A loop phenylalanine, set between a lysine-rich stretch and an acidic helix, marks this site on Protein AbiQ from Fibrobacter. A 70-residue minibinder meets the site with its first and fourth helices.

Target sequence: MKEIKTVVLTKDFYERHKDHKEILSNKDGRPYLTLVIEHKDKMFAIPFRTNLKHKFAFYFYSSERKKGDGKGRPGIDYTKAVIIQESDVERNSAIDKKEWLELKKNINTIIREFEEYVKAFKHSLENGDFGVRPVFKFSALQYFIQEIKDF

Starting binder: MADEYEDEDDEKFNRIFERILEIFRKEGLTSFSELASSPAMRSLVRSKKVSPAELSDFRLLLKLRRLRNQ

A model of the two together, with the target as the first chain:
Amino acid sequence: MKEIKTVVLTKDFYERHKDHKEILSNKDGRPYLTLVIEHKDKMFAIPFRTNLKHKFAFYFYSSERKKGDGKGRPGIDYTKAVIIQESDVERNSAIDKKEWLELKKNINTIIREFEEYVKAFKHSLENGDFGVRPVFKFSALQYFIQEIKDF
Amino acid sequence: MADEYEDEDDEKFNRIFERILEIFRKEGLTSFSELASSPAMRSLVRSKKVSPAELSDFRLLLKLRRLRNQ
Repeated sequence: MKEIKTVVLTKDFYERHKDHKEILSNKDGRPYLTLVIEHKDKMFAIPFRTNLKHKFAFYFYSSERKKGDGKGRPGIDYTKAVIIQESDVERNSAIDKKEWLELKKNINTIIREFEEYVKAFKHSLENGDFGVRPVFKFSALQYFIQEIKDF
Repeated sequence: MADEYEDEDDEKFNRIFERILEIFRKEGLTSFSELASSPAMRSLVRSKKVSPAELSDFRLLLKLRRLRNQ
């Protein structure tokens, strides 16, 4: 079983990325909770969201953490993943108990899906079409192209 | 804010994907390659309701869903 780490990132991380439109920043002073996945010797932080409507995510079906217009689902948004360093972690943070249980049950599936998403992004860079594919056009990975190319 | 993703774009994408899933079900398709020869799918592409970029995204999404079932 893989060790599961859920963390919040530093204010300096978000300030450093303040001009990066697709990186989810603090909302009303509350940092996003993120799932940490190590892949290809990089640390990825994948944010938890409350009102997901697109399909490139892992949805939580037992969670009651809904916000916004209530039409979406809470979940982990693969498209908003960022690459971080150890110094970007502010602290570990607890998650909703029902979401934790779903996360534990599905962690290996989530890792495989995320790794496939990153692989597809890397291929889109090689093919030169990442900027026109909707799944990658709005991806936060676009700000980490150099790191991803070094895989 | 990250919610500046246009909900309209997500709704359109999801609606088209549901139509593609319906084509799969109605025609008994088992692979993305079979979708390319579907007259219903060709109609969607010809009418420009699905772009080639969106089709690539649908292929990725189908792959993720298959991983989920392993």

That phenylalanine is target F56, initially contacted by binder F13, L60 and L61. Every structure and outcome here comes from computation, not experiment. Each variant is compared with the parent sequence, the best design up to that point.

## Positions 4, 10 and 65

What does E4->R + D10->E + R65->Q do? Predicted affinity is about the same, so the starting design remains the parent. In helix 1, the new arginine reaches target H54, F138 and the backbone of P134, while E10 keeps H54 but leaves K53. In helix 4, Q65 loses the hydrogen bond to the target's K55 backbone. Gains and losses may cancel.

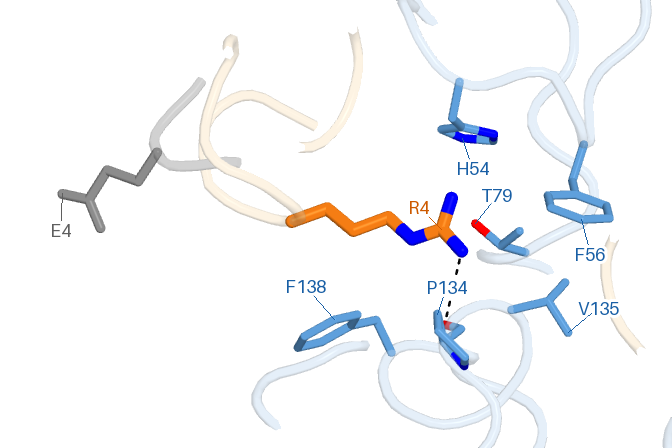
E4->R near target H54, P134 and F138, with the old binder laid onto the new pose, the old side chain gray, the new one orange and target residues blue. Here and below, any dashes link polar atoms that lie close in one sampled model; the discussion ignores those that don't recur across predictions.

## Positions 5 and 61

How does Y5->E + L61->E fare? Computed binding goes down, and the parent stays. Binder Y5 had rested on target F138, and L61 on K55 and F56. The variant cannot be placed reliably, so its contacts are unknown. A charge beside the F56 ring could be costly, but the swaps are not separated.

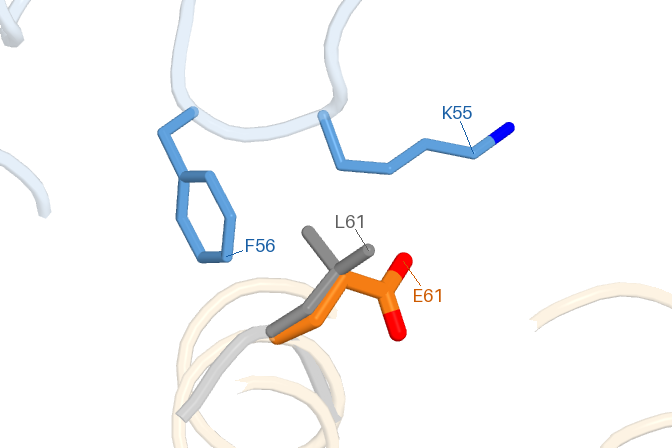
L61->E beside target K55 and F56.

## Positions 67 and 68

Does L67->K + R68->I help at the end of helix 4? The pair is predicted to weaken binding and is dropped. In the parent, L67 lies against target E113 and E116, while R68 forms a salt bridge with E113 and touches F58 and T109. Isoleucine cannot supply that charge pairing, a possible cause, though the variant's pose is too uncertain to check.

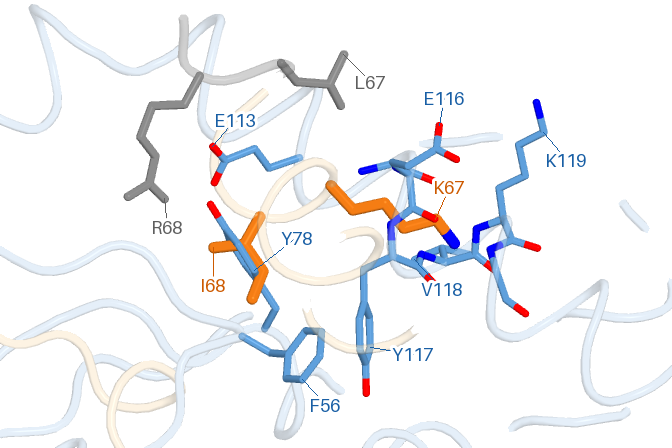
L67->K + R68->I near target E113 and E116, with the variant laid onto the earlier pose.

## Positions 7 and 65

What follows from D7->E + R65->W? Computed binding holds level, and the parent is unchanged. The longer acid keeps the salt bridge to target K53, while tryptophan finds no lasting partner. R65's hydrogen bond has again gone without a net penalty, suggesting it is dispensable.

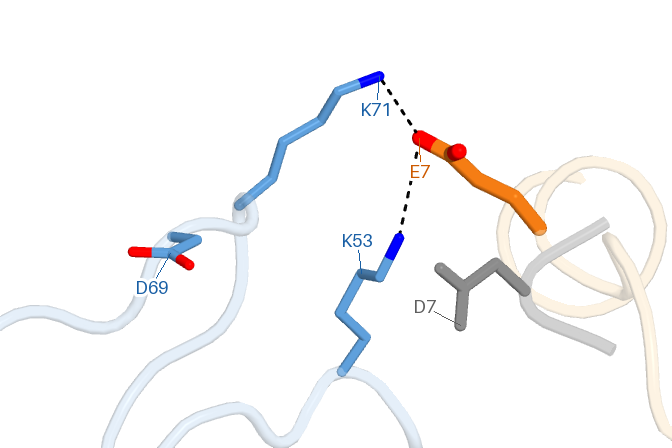
D7->E near target K53, D69 and K71.

## Positions 2, 4 and 67

What about A2->S + E4->D + L67->I? Predicted affinity is higher, and this becomes the parent sequence. Positions 2 and 4 have no stable target contact before or after. I67 loses leucine's backbone hydrogen bond to target R112 but nestles against R112, E113 and E116, and binder Q70 gains a hydrogen bond to R112. The branched side chain may fit their aliphatic stems better, although no swap is isolated.

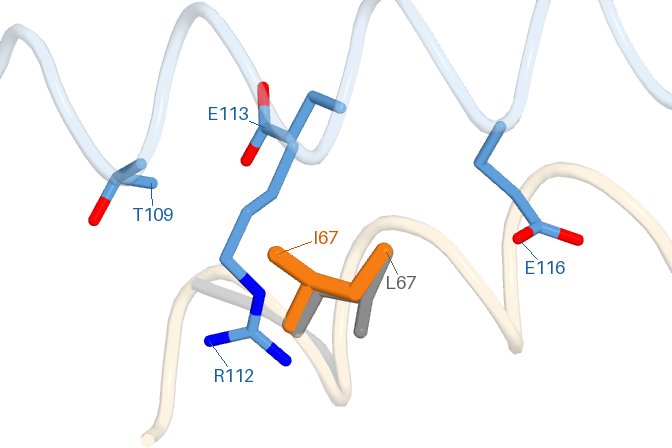
L67->I beside target T109, R112, E113 and E116.

## Positions 5 and 10

Is Y5->E + D10->Q an improvement? It is predicted to stabilize the complex, and both swaps are carried forward. E5 keeps tyrosine's contact with target F138 and adds a salt bridge to K137, while Q10 touches H54 as aspartate did. Binder E6 and D9 also settle against F138, with D9 pairing with K137, so acidic helix 1 seems to meet this loop more fully. The earlier loss with Y5->E now points toward its companion, L61->E.

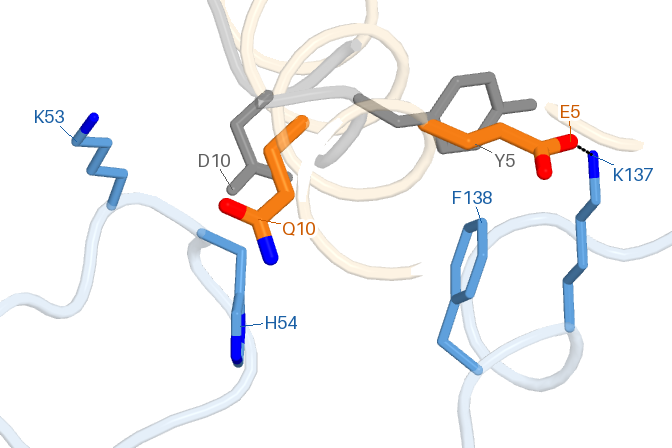
Y5->E + D10->Q near target K53, H54, K137 and F138.

## Positions 5, 13 and 60

How does the complex respond to E5->A + F13->W + L60->I? The predicted effect is negative, so the parent stands. Alanine gives up target K137 and F138. The larger W13 adds P134 to its F56 contact, and I60 keeps F56 and A120 while trading E116 for F136. Binder A53 also leaves target V132 and R133. Extra bulk at 13 may hinder seating, but any of the swaps could contribute.

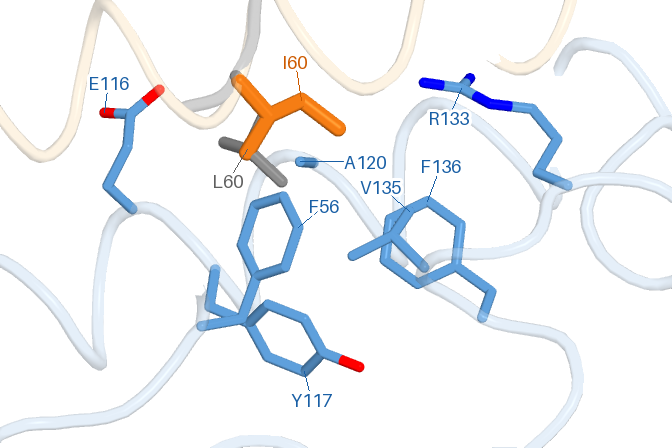
L60->I among target F56, E116, A120 and F136.

## Positions 5, 53 and 67

Where does E5->R + A53->Q + I67->L lead? Computed binding goes down sharply, and none of the swaps is kept. R5 loses the salt bridge to target K137 and only grazes F138. Q53 still touches target V132 and R133, and L67 keeps its neighbours while regaining the R112 hydrogen bond. A positive charge near K137 is a plausible culprit, though subtler packing changes may matter too.

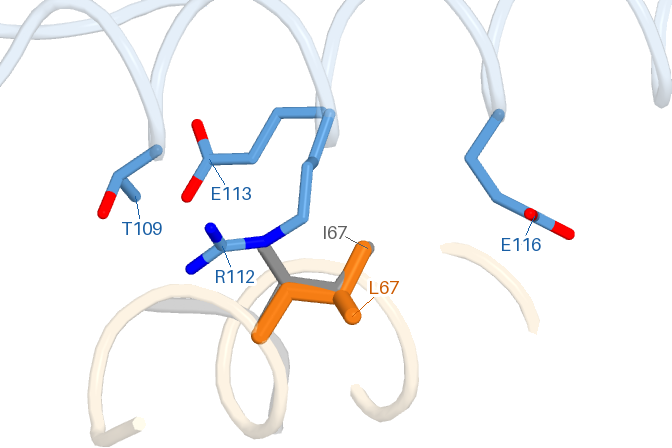
I67->L beside target R112, E113 and E116.

## Position 56

Does the binder gain from S56->D? Predicted affinity hardly moves, and serine stays. This helix 4 residue leans on target R133 either way. Aspartate forms no salt bridge there and lies near target D129, whose like charge may offset any attraction.

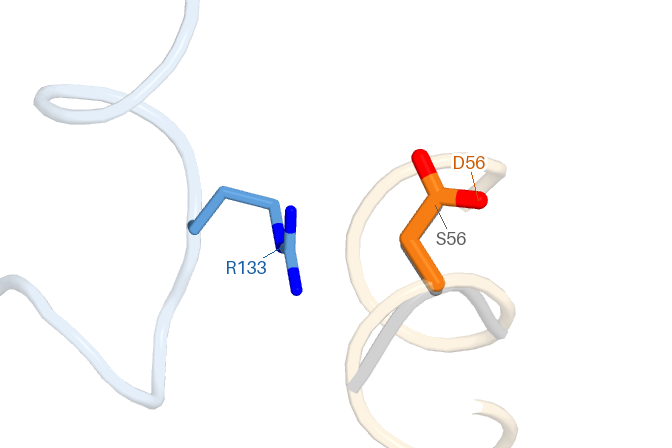
S56->D beside target R133.

## Positions 18 and 61

What comes of E18->R + L61->K? The pair is predicted to destabilize the complex and is set aside. E18 had only brushed target K55, and R18 finds no regular partner. K61 retains target K55 and F56 and adds a hydrogen bond to the K55 backbone. Both swaps bring positive charge toward a lysine, and the declines with either charge at 61 suggest that a nonpolar residue suits it.

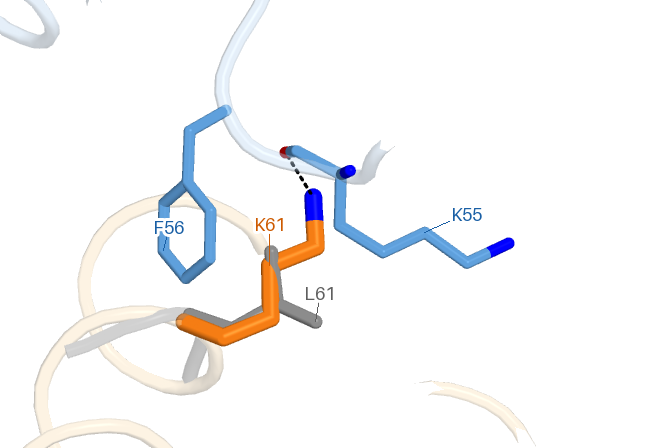
L61->K beside target K55 and F56.

## Position 13

What happens with F13->V alone? Predicted affinity is much higher, making this the parent sequence. Valine leaves target F56 and touches P134, while binder F17, a turn further along helix 1, now meets F56. The smaller side chain probably lets the helix seat better, which also fits the decline seen in the tryptophan variant.

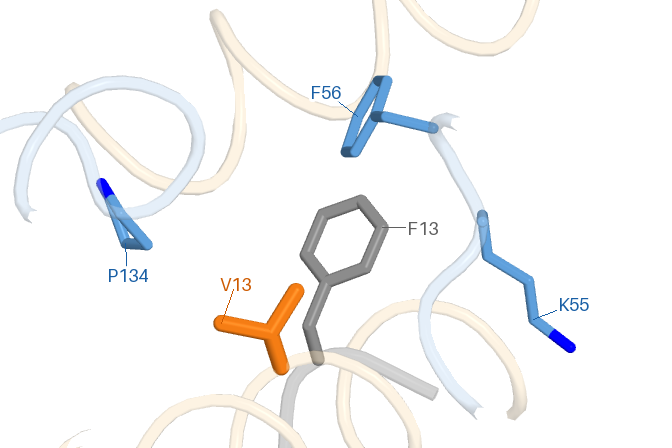
F13->V near target K55, F56 and P134.

## Positions 5 and 17

How does E5->Q + F17->I compare? It is predicted to weaken binding greatly, and the parent is retained. Q5 holds neither target K137 nor F138. Where F17 covered target K55 and F56, isoleucine merely skims K55. Losing the ring against F56 may explain much of the drop, but both swaps remove contacts.

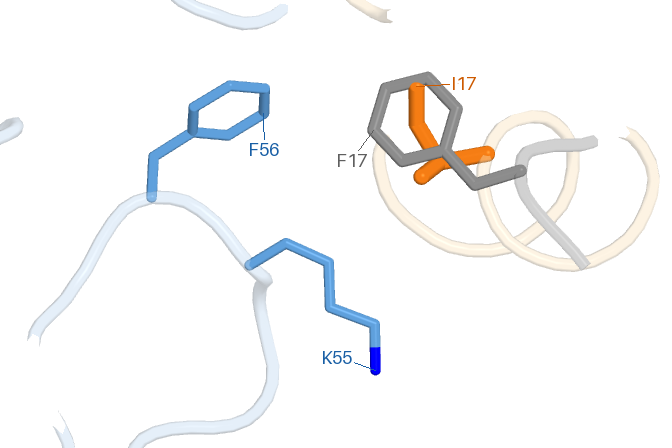
F17->I beside target K55 and F56.

## Positions 57, 60 and 67

What is the result of D57->Y + L60->W + I67->T? Computed binding goes down steeply, leaving the parent in place. Binder D57 had paired with target R133 and hydrogen-bonded to the V135 backbone. L60 sat among target F56, A120 and V135, and I67 against R112, E113 and E116. No dependable pose emerges, so lost charge pairing, crowding and reduced nonpolar contact are all only candidates.

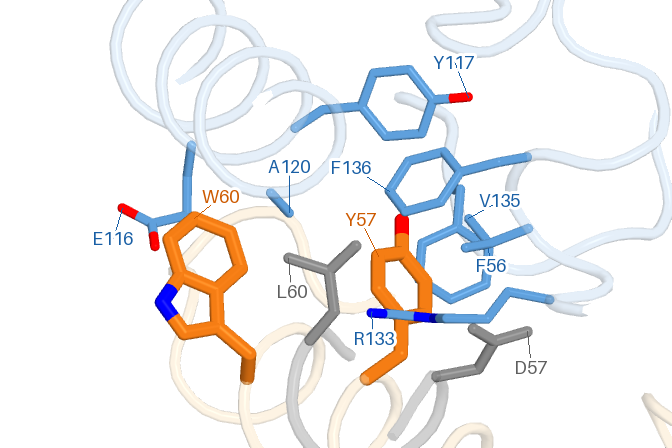
D57->Y + L60->W near target F56, A120, R133 and V135, with the variant laid onto the earlier pose.

## Position 56 with valine at 13

Does S56->D behave differently in the current parent? The predicted effect is neutral, and the swap is not adopted. As before, aspartate keeps serine's contact with target R133 and sits near D129, apparently gaining nothing from its charge.

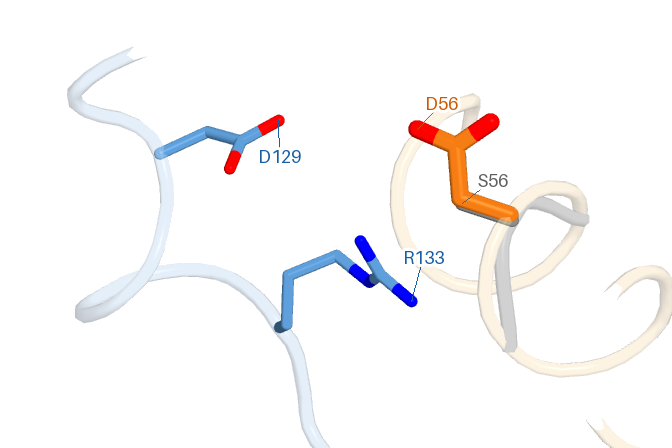
S56->D near target D129 and R133.

## Positions 56, 60 and 64

What does S56->M + L60->E + L64->F bring? Predicted affinity is far lower, so the parent continues. M56 scarcely reaches target R133, and E60 keeps A120 but loses F56 and V135. F64 holds target F56 and E113, leaves E116 and reaches Y78 and R112. The binder shifts, pulling its E5 off K137 and F138. Charge in a nonpolar patch and extra bulk next door could both be responsible.

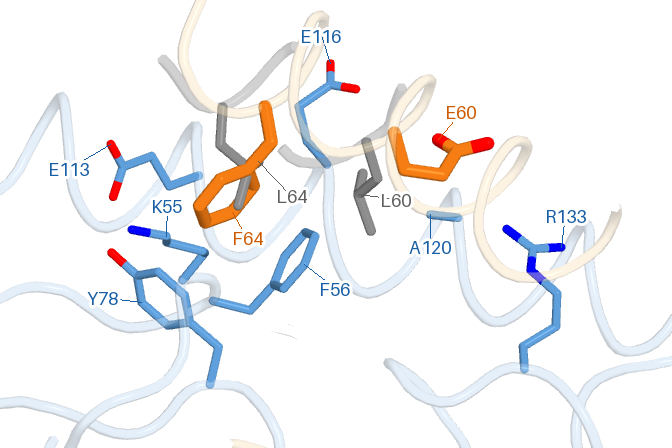
L60->E + L64->F near target F56, Y78, E113 and A120.

## Position 10

Does Q10->H matter? Computed binding is essentially unchanged, and glutamine stays. Histidine touches target H54 just as glutamine does. Elsewhere, binder D7 pairs with target K53 while E5 slips off F138. Position 10 appears to accept several polar side chains.

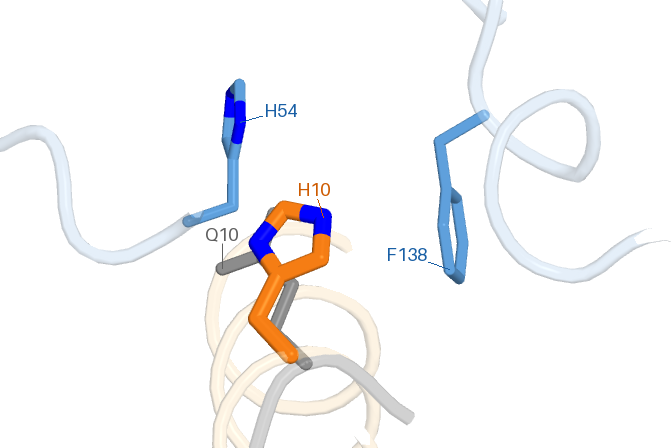
Q10->H near target H54 and F138.

## Position 2

What is the effect of S2->Y at the start of helix 1? It is predicted to destabilize the complex severely and is discarded. Serine lightly touched target E22 and F138, whereas tyrosine lies against Y32 in a shifted pose. Binder E5 loses target K137 and F138, and E6 loses its salt bridge to K80. The new aromatic contact may draw the helix away from a better arrangement.

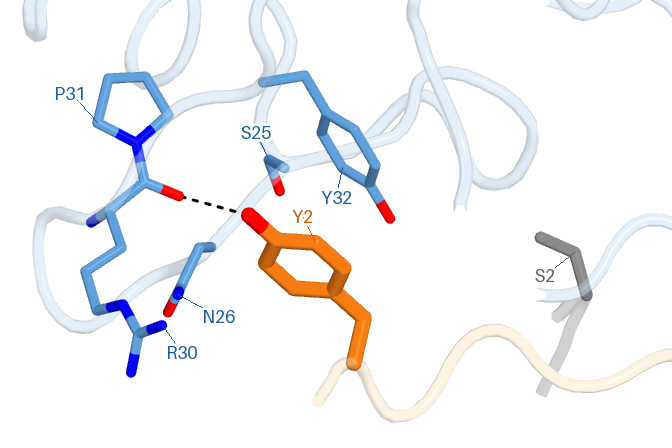
S2->Y near target R30, P31 and Y32, with the old binder laid onto the new pose.

## Positions 6, 10 and 54

How does E6->D + Q10->W + E54->S turn out? The predicted effect is strongly negative, and the parent is kept. D6 leaves target K80 and F138 for K53 and H54, and W10 spreads across target H54, F56, T79 and F138. In helix 4, S54 loses a faint contact with target P134. The binder moves, and its E5 again loses K137 and F138. The large ring may gain its contacts by displacing helix 1, though it is not tested alone.

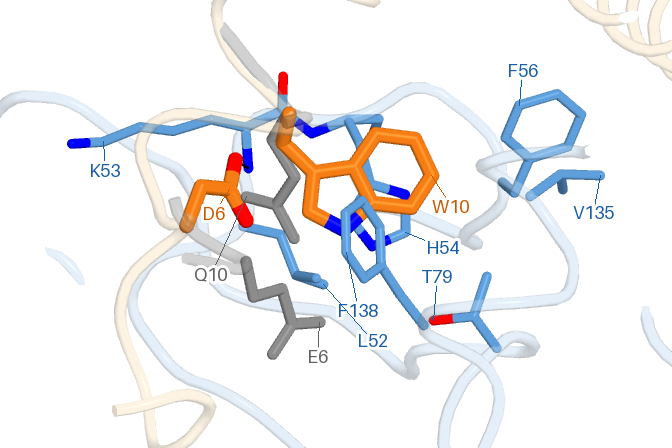
E6->D + Q10->W near target K53, H54, F56 and F138, with the old binder laid onto the new pose.

## Position 5

What does E5->V do by itself? Predicted affinity stays about level, so glutamate remains. Valine keeps target F138 but cannot pair with K137, and binder E18 gains a salt bridge to target K55. The E5 salt bridge therefore seems optional here, and its loss alone is a poor explanation for the earlier declines.

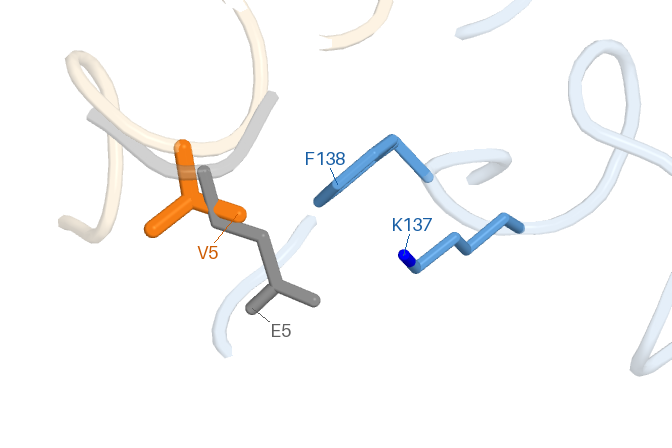
E5->V beside target K137 and F138.

## What the target wants

The best design overall carries A2->S + E4->D + Y5->E + D10->Q + F13->V + L67->I. Its predicted affinity is much higher than the starting binder's, and its interface is modelled with confidence.

Final binder: MSDDEEDEDQEKVNRIFERILEIFRKEGLTSFSELASSPAMRSLVRSKKVSPAELSDFRLLLKLRRIRNQ

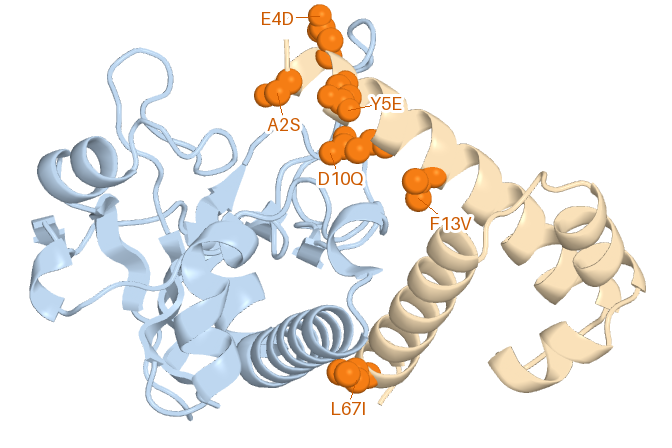
The whole final complex, with the target pale blue, the binder pale orange and side chains that differ from the start as orange spheres.

The predictions favor nonpolar cover for target F56, supplied by binder F17, L60, L61 and L64, with a small valine at 13 against target P134. Along helix 4, they favor keeping D57 against target R133 and V135, K63 and R68 paired with target E116 and E113, and isoleucine at 67. Support for these comes mostly from modelled contacts and combined swaps, with only the valine's benefit isolated.

In helix 1, the predictions favor acids at 6 and 9 facing target K80 and K137, glutamate or valine at 5 against F138, and a modest polar residue at 10 beside H54. They disfavor a large ring at 2 or 13 and, less certainly, bulk at 10, 60 or 64, charge at 60 or 61, and arginine at 5. New contacts that come with a shift in the binder's position are repeatedly predicted to be a poor trade.